# Side-chain swaps in a nanobody against the anti-sigma F factor antagonist

The target is the bacterial anti-sigma F factor antagonist: MQIHYETIGNTLVVKLKGELDHHVAERIRVELDEVISNKRSKNLIFDLKDMNFMDSSGIGVIIGRYKSIQKLGGKVAVVQTSNKVDKIFSLAGLYRIISKYETSEDALKCI

The starting binder is a nanobody (VHH): QVQLVESGGGMVQPGGSLRLSCAASGFTGKNIGNSWVRRAPGKGPEWVSTIFVLEDVTGYADSVKGRFTISRDNAKNTLYLQMNSLKPEDTALYYCARLDGGDSPSFTIHWGQGTQVTVSS

Structure prediction before any mutation:
């Protein structure tokens, strides 16, 4: 599980590579919270191009960051979801609160 | 045997209030989220509200935002929908839905039978 960060304006783009499951969820949560706080970013984009698997712990990481960013008045988006991750997010109702876009560039135009 | 049972529906005048309940029993899966969905006469299903369990994050359809409040009582395993300032267009059969997931093999959505809400003068 690897994480890459890019700051564009007041938006943090987070690229998650690998599988986000209960083995890594707590470490990822702590790291994301530290980076968000340090960068003082208002918006968050999850780039999930290289994410092939996520369990309920992984969904919790996404929802928890949505909660944190919402308190700052910001928005959260996801981009480049695989068909498998997309189905999970749709079933979990995540797209009712978080927007999906094709690319980070598209998301940046809308948030 | 898993079961979701809605209650609390009824007839009210415009401007009135109702509180819907959805009691869950028999579930062994990890609850991820719970939703209210409504179906008005002659219409398809319309999402009303969702609550995600672990983070207590809520979402609402624009048509109900500010008037409806979704909540849970974890000890009673019961989902609620507080409906205030009811309008005739809120008339529908209200369903609760439960998303379970996680460990194996996949996510499952469960539905209740629905409870009727009728708003008329």
């Amino acid at each position: 599980m690897q994480i890459h960060y890019e700051t564009i304006g007041n938006t943090l783009v987070v690229k998650l590579k690998g599988e986000l499951d209960h083995h890594v969820a707590e470490r990822i949560r702590v790291e994301l919270d530290e980076v968000i706080s340090n960068k003082r970013s208002k918006n968050l984009i999850f780039d999930l191009k290289d994410m092939n698997f996520m369990d309920s712990s992984g969904i919790g990481v996404i929802i928890g960051r949505y909660k944190s960013i919402q308190k700052l008045g910001g928005k959260v988006a996801v981009v480049q979801t695989s068909n498998k991750v997309d189905k999970i997010f749709s079933l979990a109702g995540l797209y009712r609160i978080i927007s999906k876009y094709e690319t980070s560039e598209d998301a940046l135009k809308c948030i | 045997q898993v079961q979701l049972v809605e209650s609390g529906g009824g007839m009210v005048q415009p401007g009135g209030s109702l509180r819907l309940s959805c009691a869950a029993s028999g579930f062994t899966g990890k609850n991820i989220g719970n939703s209210w969905v409504r179906r008005a006469p002659g219409k398809g299903p319309e999402w009303v509200s969702t609550i995600f369990v672990l983070e207590d994050v809520t979402g609402y359809a624009d048509s109900v935002k500010g008037r409806f409040t979704i909540s849970r009582d974890n000890a009673k395993n019961t989902l609620y929908l507080q409906m205030n300032s009811l309008k005739p267009e809120d008339t529908a059969l209200y369903y609760c839905a439960r998303l379970d997931g996680g460990d194996s093999p996949s996510f499952t959505i469960h539905w209740g039978q629905g409870t009727q809400v009728t708003v008329s003068s």

Nothing here has been measured: all structures and effects on binding are computed predictions. Residues are numbered sequentially along each chain, not by an antibody scheme.

The site is largely helical. The target's Ile59, Ile63, Ile88, Leu91, Ala92, Leu94 and Ile97 offer nonpolar surface, while its Asp55, Ser56, Lys67 and Arg96 add polar and charged groups. The binder meets it with all three binding loops (CDR1, CDR2 and CDR3) and framework residue Trp47. Each variant is compared with its parent, the best design so far.

## Phe52 to Met

Is predicted binding up, down or flat after Phe52 to Met?

Result: Down. In the parent, this CDR2 ring rests against the target's Ile63, Ala92, Gly93, Leu94 and Ile97. With methionine, the binder cannot be placed reliably. Methionine is nonpolar but slimmer and more flexible, which suggests that this patch needs more than greasiness.

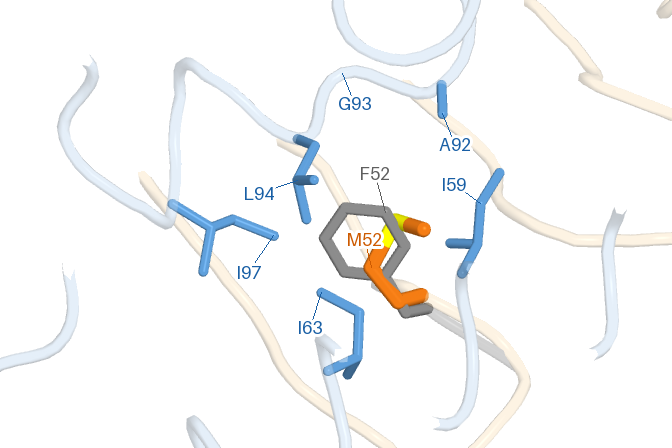
Phe52 to Met, with the old side chain in gray, the new one in orange and target residues, including Ile63, Ala92 and Ile97, in blue. The close-ups each come from a single predicted structure, whose polar contacts are dashed; the text counts only contacts that most of the models share.

## Phe107 to Arg

Does Phe107 to Arg disrupt association with the target?

Result: No, modelled association is about the same, and the parent stays. Phe107, in CDR3, lies against the target's Asp55, Ile59 and Ile88. Arginine keeps the Asp55 contact and trades the isoleucines for a salt bridge to target Asp21.

The binder also shifts. Among other changes, its Thr50 gains a hydrogen bond to the backbone of target Ala92, while its Phe52 leaves target Ala92 and Gly93. Gains and losses appear to cancel.

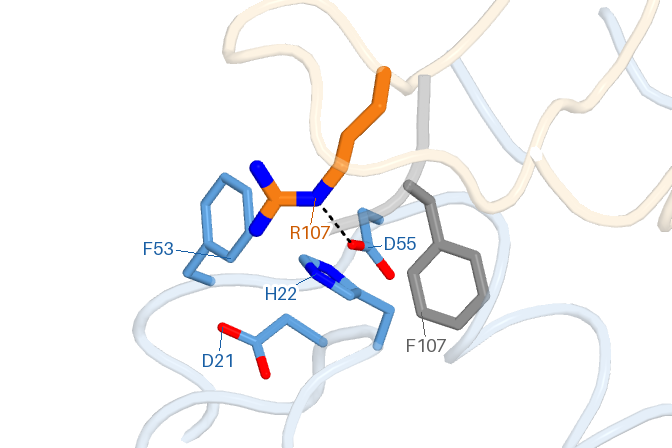
Phe107 to Arg near target Asp21, His22, Phe53 and Asp55, with the old binder laid onto the new pose.

## Glu55 to Gly

Does Glu55 to Gly make the binder less effective?

Result: Yes, it is predicted to be far less effective. Glu55, in CDR2, touches the target's Ile63 and Gly64 and has a backbone hydrogen bond with target Lys67. The variant has no dependable pose. Glycine removes the side chain and loosens the backbone, and either could be costly.

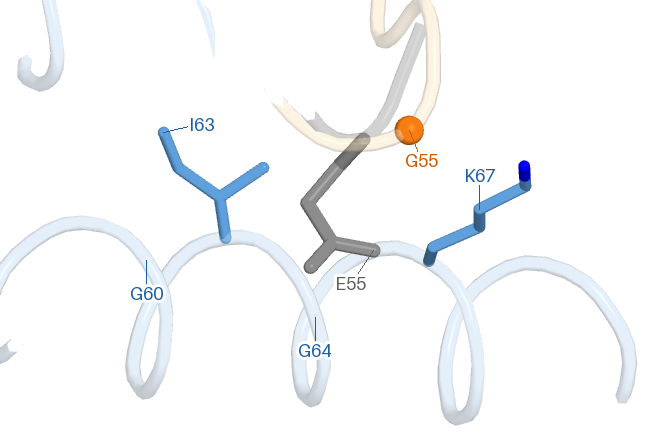
Glu55 to Gly beside target Gly60, Ile63, Gly64 and Lys67.

## Gly102 to Asp

Would Gly102 to Asp make the binder better?

Result: Probably not; predicted binding looks unchanged, so glycine stays. Both residues only graze the target's Asp55 and Ser56. This CDR3 position seems too peripheral for the added charge to matter much.

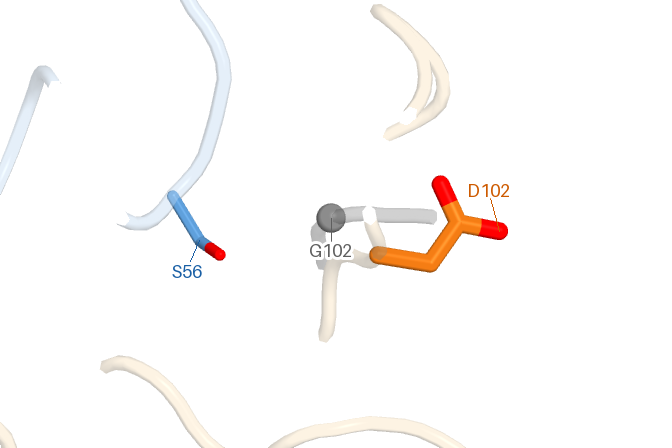
Gly102 to Asp beside target Ser56.

## Val57 to Lys

Up, down or flat: where does Val57 to Lys take predicted binding?

Result: Sharply down. Val57, in CDR2, nestles against the target's Ile63, Tyr66 and Lys67, and no trustworthy arrangement emerges with lysine. A long, positive side chain plausibly fits badly where a compact, nonpolar one sat, especially beside a target lysine.

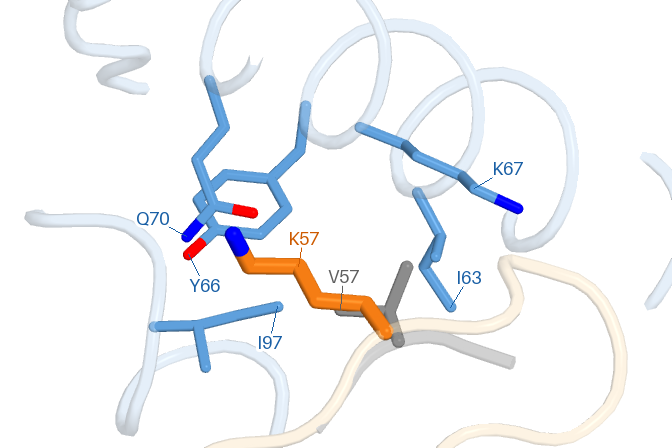
Val57 to Lys, laid onto the parent's pose, near target Ile63, Tyr66 and Lys67.

## Phe107 to Tyr

Does Phe107 to Tyr disrupt the complex?

Result: Yes, association is predicted to weaken. Tyrosine adds just a hydroxyl to the ring that meets the target's Asp55, Ile59 and Ile88. That group may be awkward beside the isoleucines, and a rigid ring cannot reach elsewhere as arginine does. The variant's pose is too uncertain to confirm this.

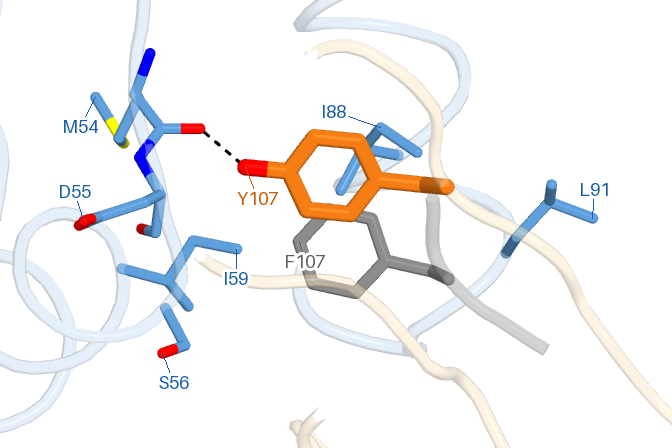
Phe107 to Tyr among target Asp55, Ile59, Ile88 and Leu91.

## Phe52 to Thr

Does Phe52 to Thr render the binder less effective?

Result: Yes, computed binding is far weaker. No reliable pose remains. Threonine is small and partly polar, so it probably covers little of the surface that phenylalanine spans between target Ile63 and Ile97.

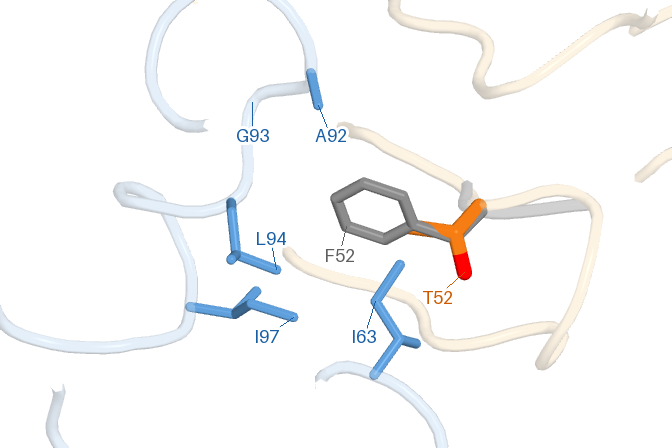
Phe52 to Thr, laid onto the parent's pose, facing target Ile63, Ala92, Leu94 and Ile97.

## Glu55 to Arg

Would Glu55 to Arg improve the binder?

Result: Probably not; it looks far worse in the prediction. Glutamate's place beside target Ile63 and Gly64 has the target's positive Lys67 and Arg29 nearby. Reversing the charge could bring repulsion, though the variant gives no firm structure to check.

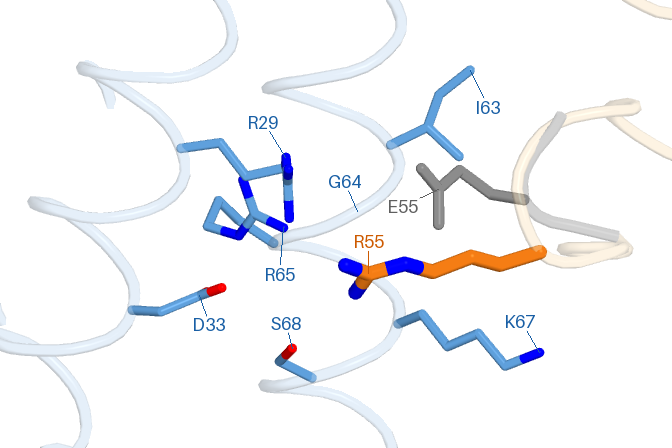
Glu55 to Arg with target residues including Arg29, Ile63, Gly64 and Lys67.

## Glu55 to Phe

Does predicted binding rise, fall or hold after Glu55 to Phe?

Result: It falls, though less than with glycine or arginine. The binder's placement is again uncertain. A ring might preserve some of glutamate's packing against target Ile63, but it cannot supply a negative charge.

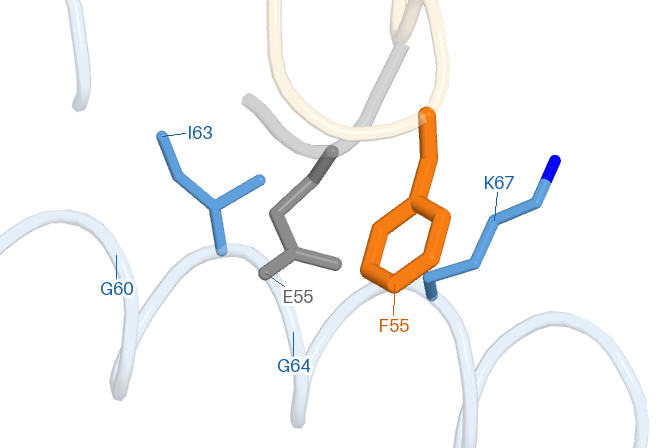
Glu55 to Phe beside target Gly60, Ile63, Gly64 and Lys67.

## Phe52 to Lys

Does Phe52 to Lys disrupt association?

Result: Yes, severely, according to the model. The variant finds no convincing pose. Taking the ring's place would press a charge against the target's Ile63, Leu94 and Ile97, and the cost of stripping water from that charge likely adds to the lost packing.

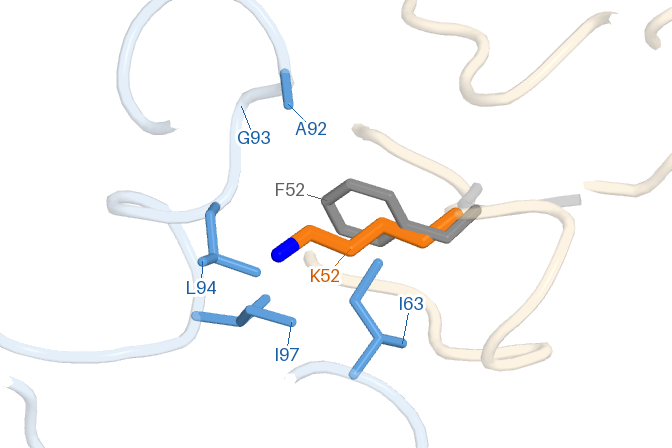
Phe52 to Lys, laid onto the parent's pose, facing target Ile63, Leu94 and Ile97.

## Phe52 to Trp

Does Phe52 to Trp make the binder less effective?

Result: No, it is predicted to be more effective, and this variant becomes the parent. Tryptophan still lies against the target's Ile63, Gly93, Leu94 and Ile97, and now forms a hydrogen bond to the backbone of target Ala92. The binder's Leu54 and Glu55 also gain contact with target Gly60.

Tryptophan offers a broad aromatic face together with an NH donor. That pairing seems to suit a nonpolar patch with accessible backbone, and methionine, threonine and lysine all lack such a face.

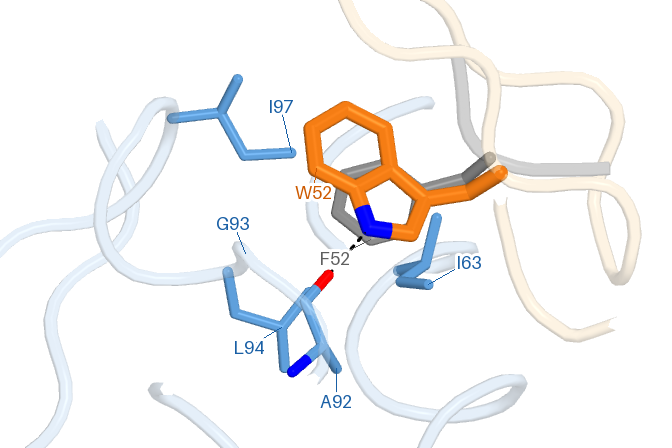
Phe52 to Trp facing target Ile63, Ala92, Gly93, Leu94 and Ile97.

## Gly101 to Glu

Would Gly101 to Glu make the binder better?

Result: Probably, yes; predicted binding improves, and the swap joins Trp52 in the parent. Glycine at this CDR3 position has no lasting contact. Glutamate settles against target Ser56, with hydrogen bonds to both its side chain and its backbone, and the binder's Pro105 comes to rest on target Asp55.

The new carboxylate also sits near the negative charge of that aspartate. The added contacts apparently outweigh any repulsion.

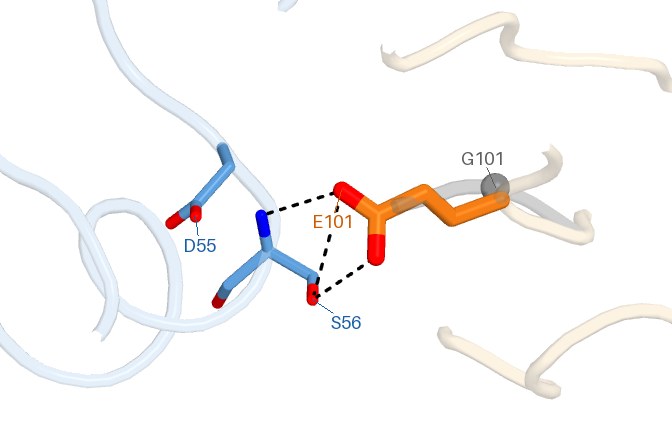
Gly101 to Glu beside target Asp55 and Ser56.

## Val57 to Trp

Is predicted binding up, down or flat after Val57 to Trp?

Result: Far down, so valine stays. Tryptophan keeps valine's contacts with target Ile63 and Lys67, drops Tyr66, and reaches Leu94 and Ile97. The binder's Ser35 and Trp47 gain contacts too. However, its Trp52 loses the hydrogen bond to target Ala92 and parts from target Gly93 and Ile97.

The new ring seems to compete with Trp52 for the same surface. Together with the lysine variant, this suggests that position 57 has little room to spare.

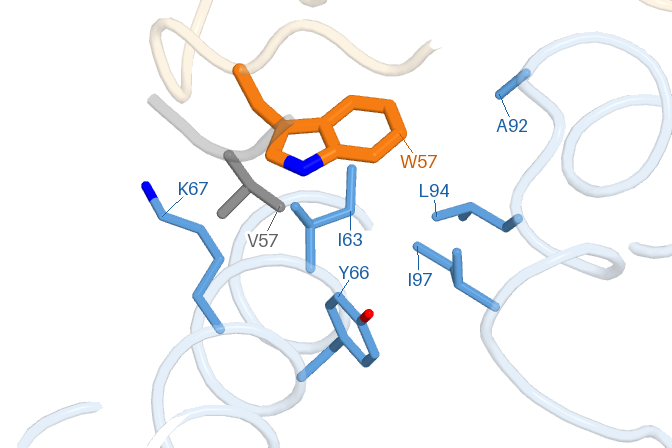
Val57 to Trp among target Ile63, Tyr66, Lys67, Leu94 and Ile97.

## Glu55 to Asp

Does Glu55 to Asp disrupt association with the target?

Result: Yes, predicted association suffers greatly. In the current parent, Glu55 makes a salt bridge with target Arg29, lies along target Gly60, Ile63 and Gly64, and keeps its backbone hydrogen bond with Lys67. Aspartate yields no reliable pose. It has the same charge but is one carbon shorter, so reach probably matters.

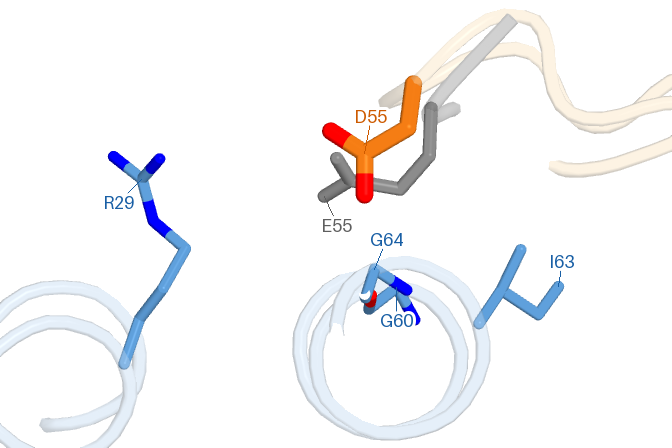
Glu55 to Asp near target Arg29, Gly60, Ile63 and Gly64.

## Glu55 to Gln

Does Glu55 to Gln leave the binder less effective?

Result: Yes, weaker binding is expected, and glutamate stays. Glutamine retains the contacts with target Gly60, Ile63 and Lys67, but loses Gly64 and the salt bridge to Arg29. The binder's Leu54 also lets go of target Ser56 and Gly60.

Glutamine has glutamate's length without its charge, while aspartate has the charge without the length. Both properties appear to count, with shortening the more costly change.

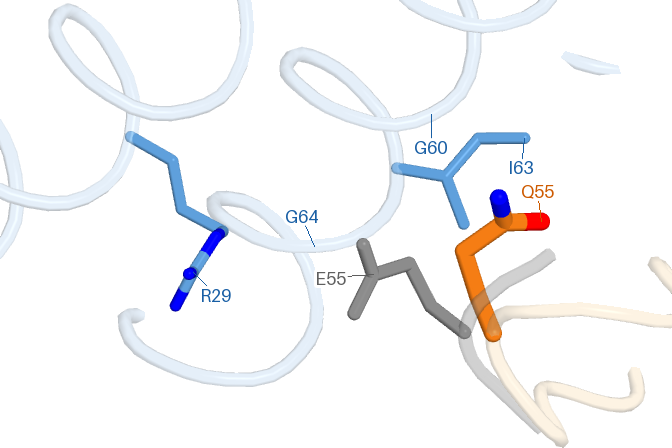
Glu55 to Gln near target Arg29, Gly60, Ile63 and Gly64.

## Gly33 to Thr

Would Gly33 to Thr improve the binder?

Result: Probably, yes; modelled binding is better, and the swap is kept. Glycine at this CDR1 position makes no consistent contact, whereas threonine touches target Ala92. The binder's Trp52 also gains contact with target Arg96. A small side chain may be filling a gap here, and it could steady the loop as well.

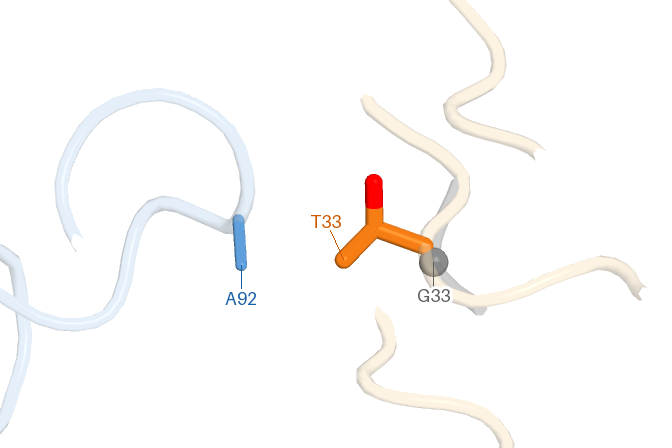
Gly33 to Thr beside target Ala92.

## The resulting design

The best design carries Phe52 to Trp, Gly101 to Glu and Gly33 to Thr. It is predicted to bind far better than the start, and its interface is modelled with confidence.

Its sequence is: QVQLVESGGGMVQPGGSLRLSCAASGFTGKNITNSWVRRAPGKGPEWVSTIWVLEDVTGYADSVKGRFTISRDNAKNTLYLQMNSLKPEDTALYYCARLDEGDSPSFTIHWGQGTQVTVSS

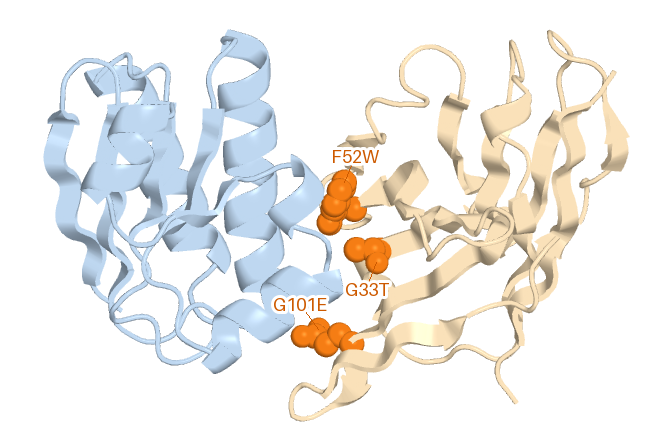
The whole final complex, with the target in pale blue, the binder in pale orange and the side chains that differ from the start as orange spheres.

## What this target wants from a binder

The predictions favor an interface built around CDR2. Binder position 52 does best with a large aromatic side chain, particularly tryptophan, which covers the patch around target Ile63 and Ile97 and bonds to the backbone of Ala92. Binder position 57 favors compact, nonpolar valine. At position 55, glutamate beats every alternative tried, apparently through both length and charge, although its salt bridge to target Arg29 is not seen in the starting or final model.

In the other loops, the predictions favor a small threonine at 33 against target Ala92, and a hydrogen-bonding glutamate at 101 against target Ser56. Phenylalanine at 107 covers target Ile59 and Ile88, with arginine doing about as well in a shifted pose. Position 102 seems to contribute little.

The predictions argue against smaller, nonaromatic or charged residues at 52, against shortening Glu55 or removing or reversing its charge, against long or bulky residues at 57, and against tyrosine at 107.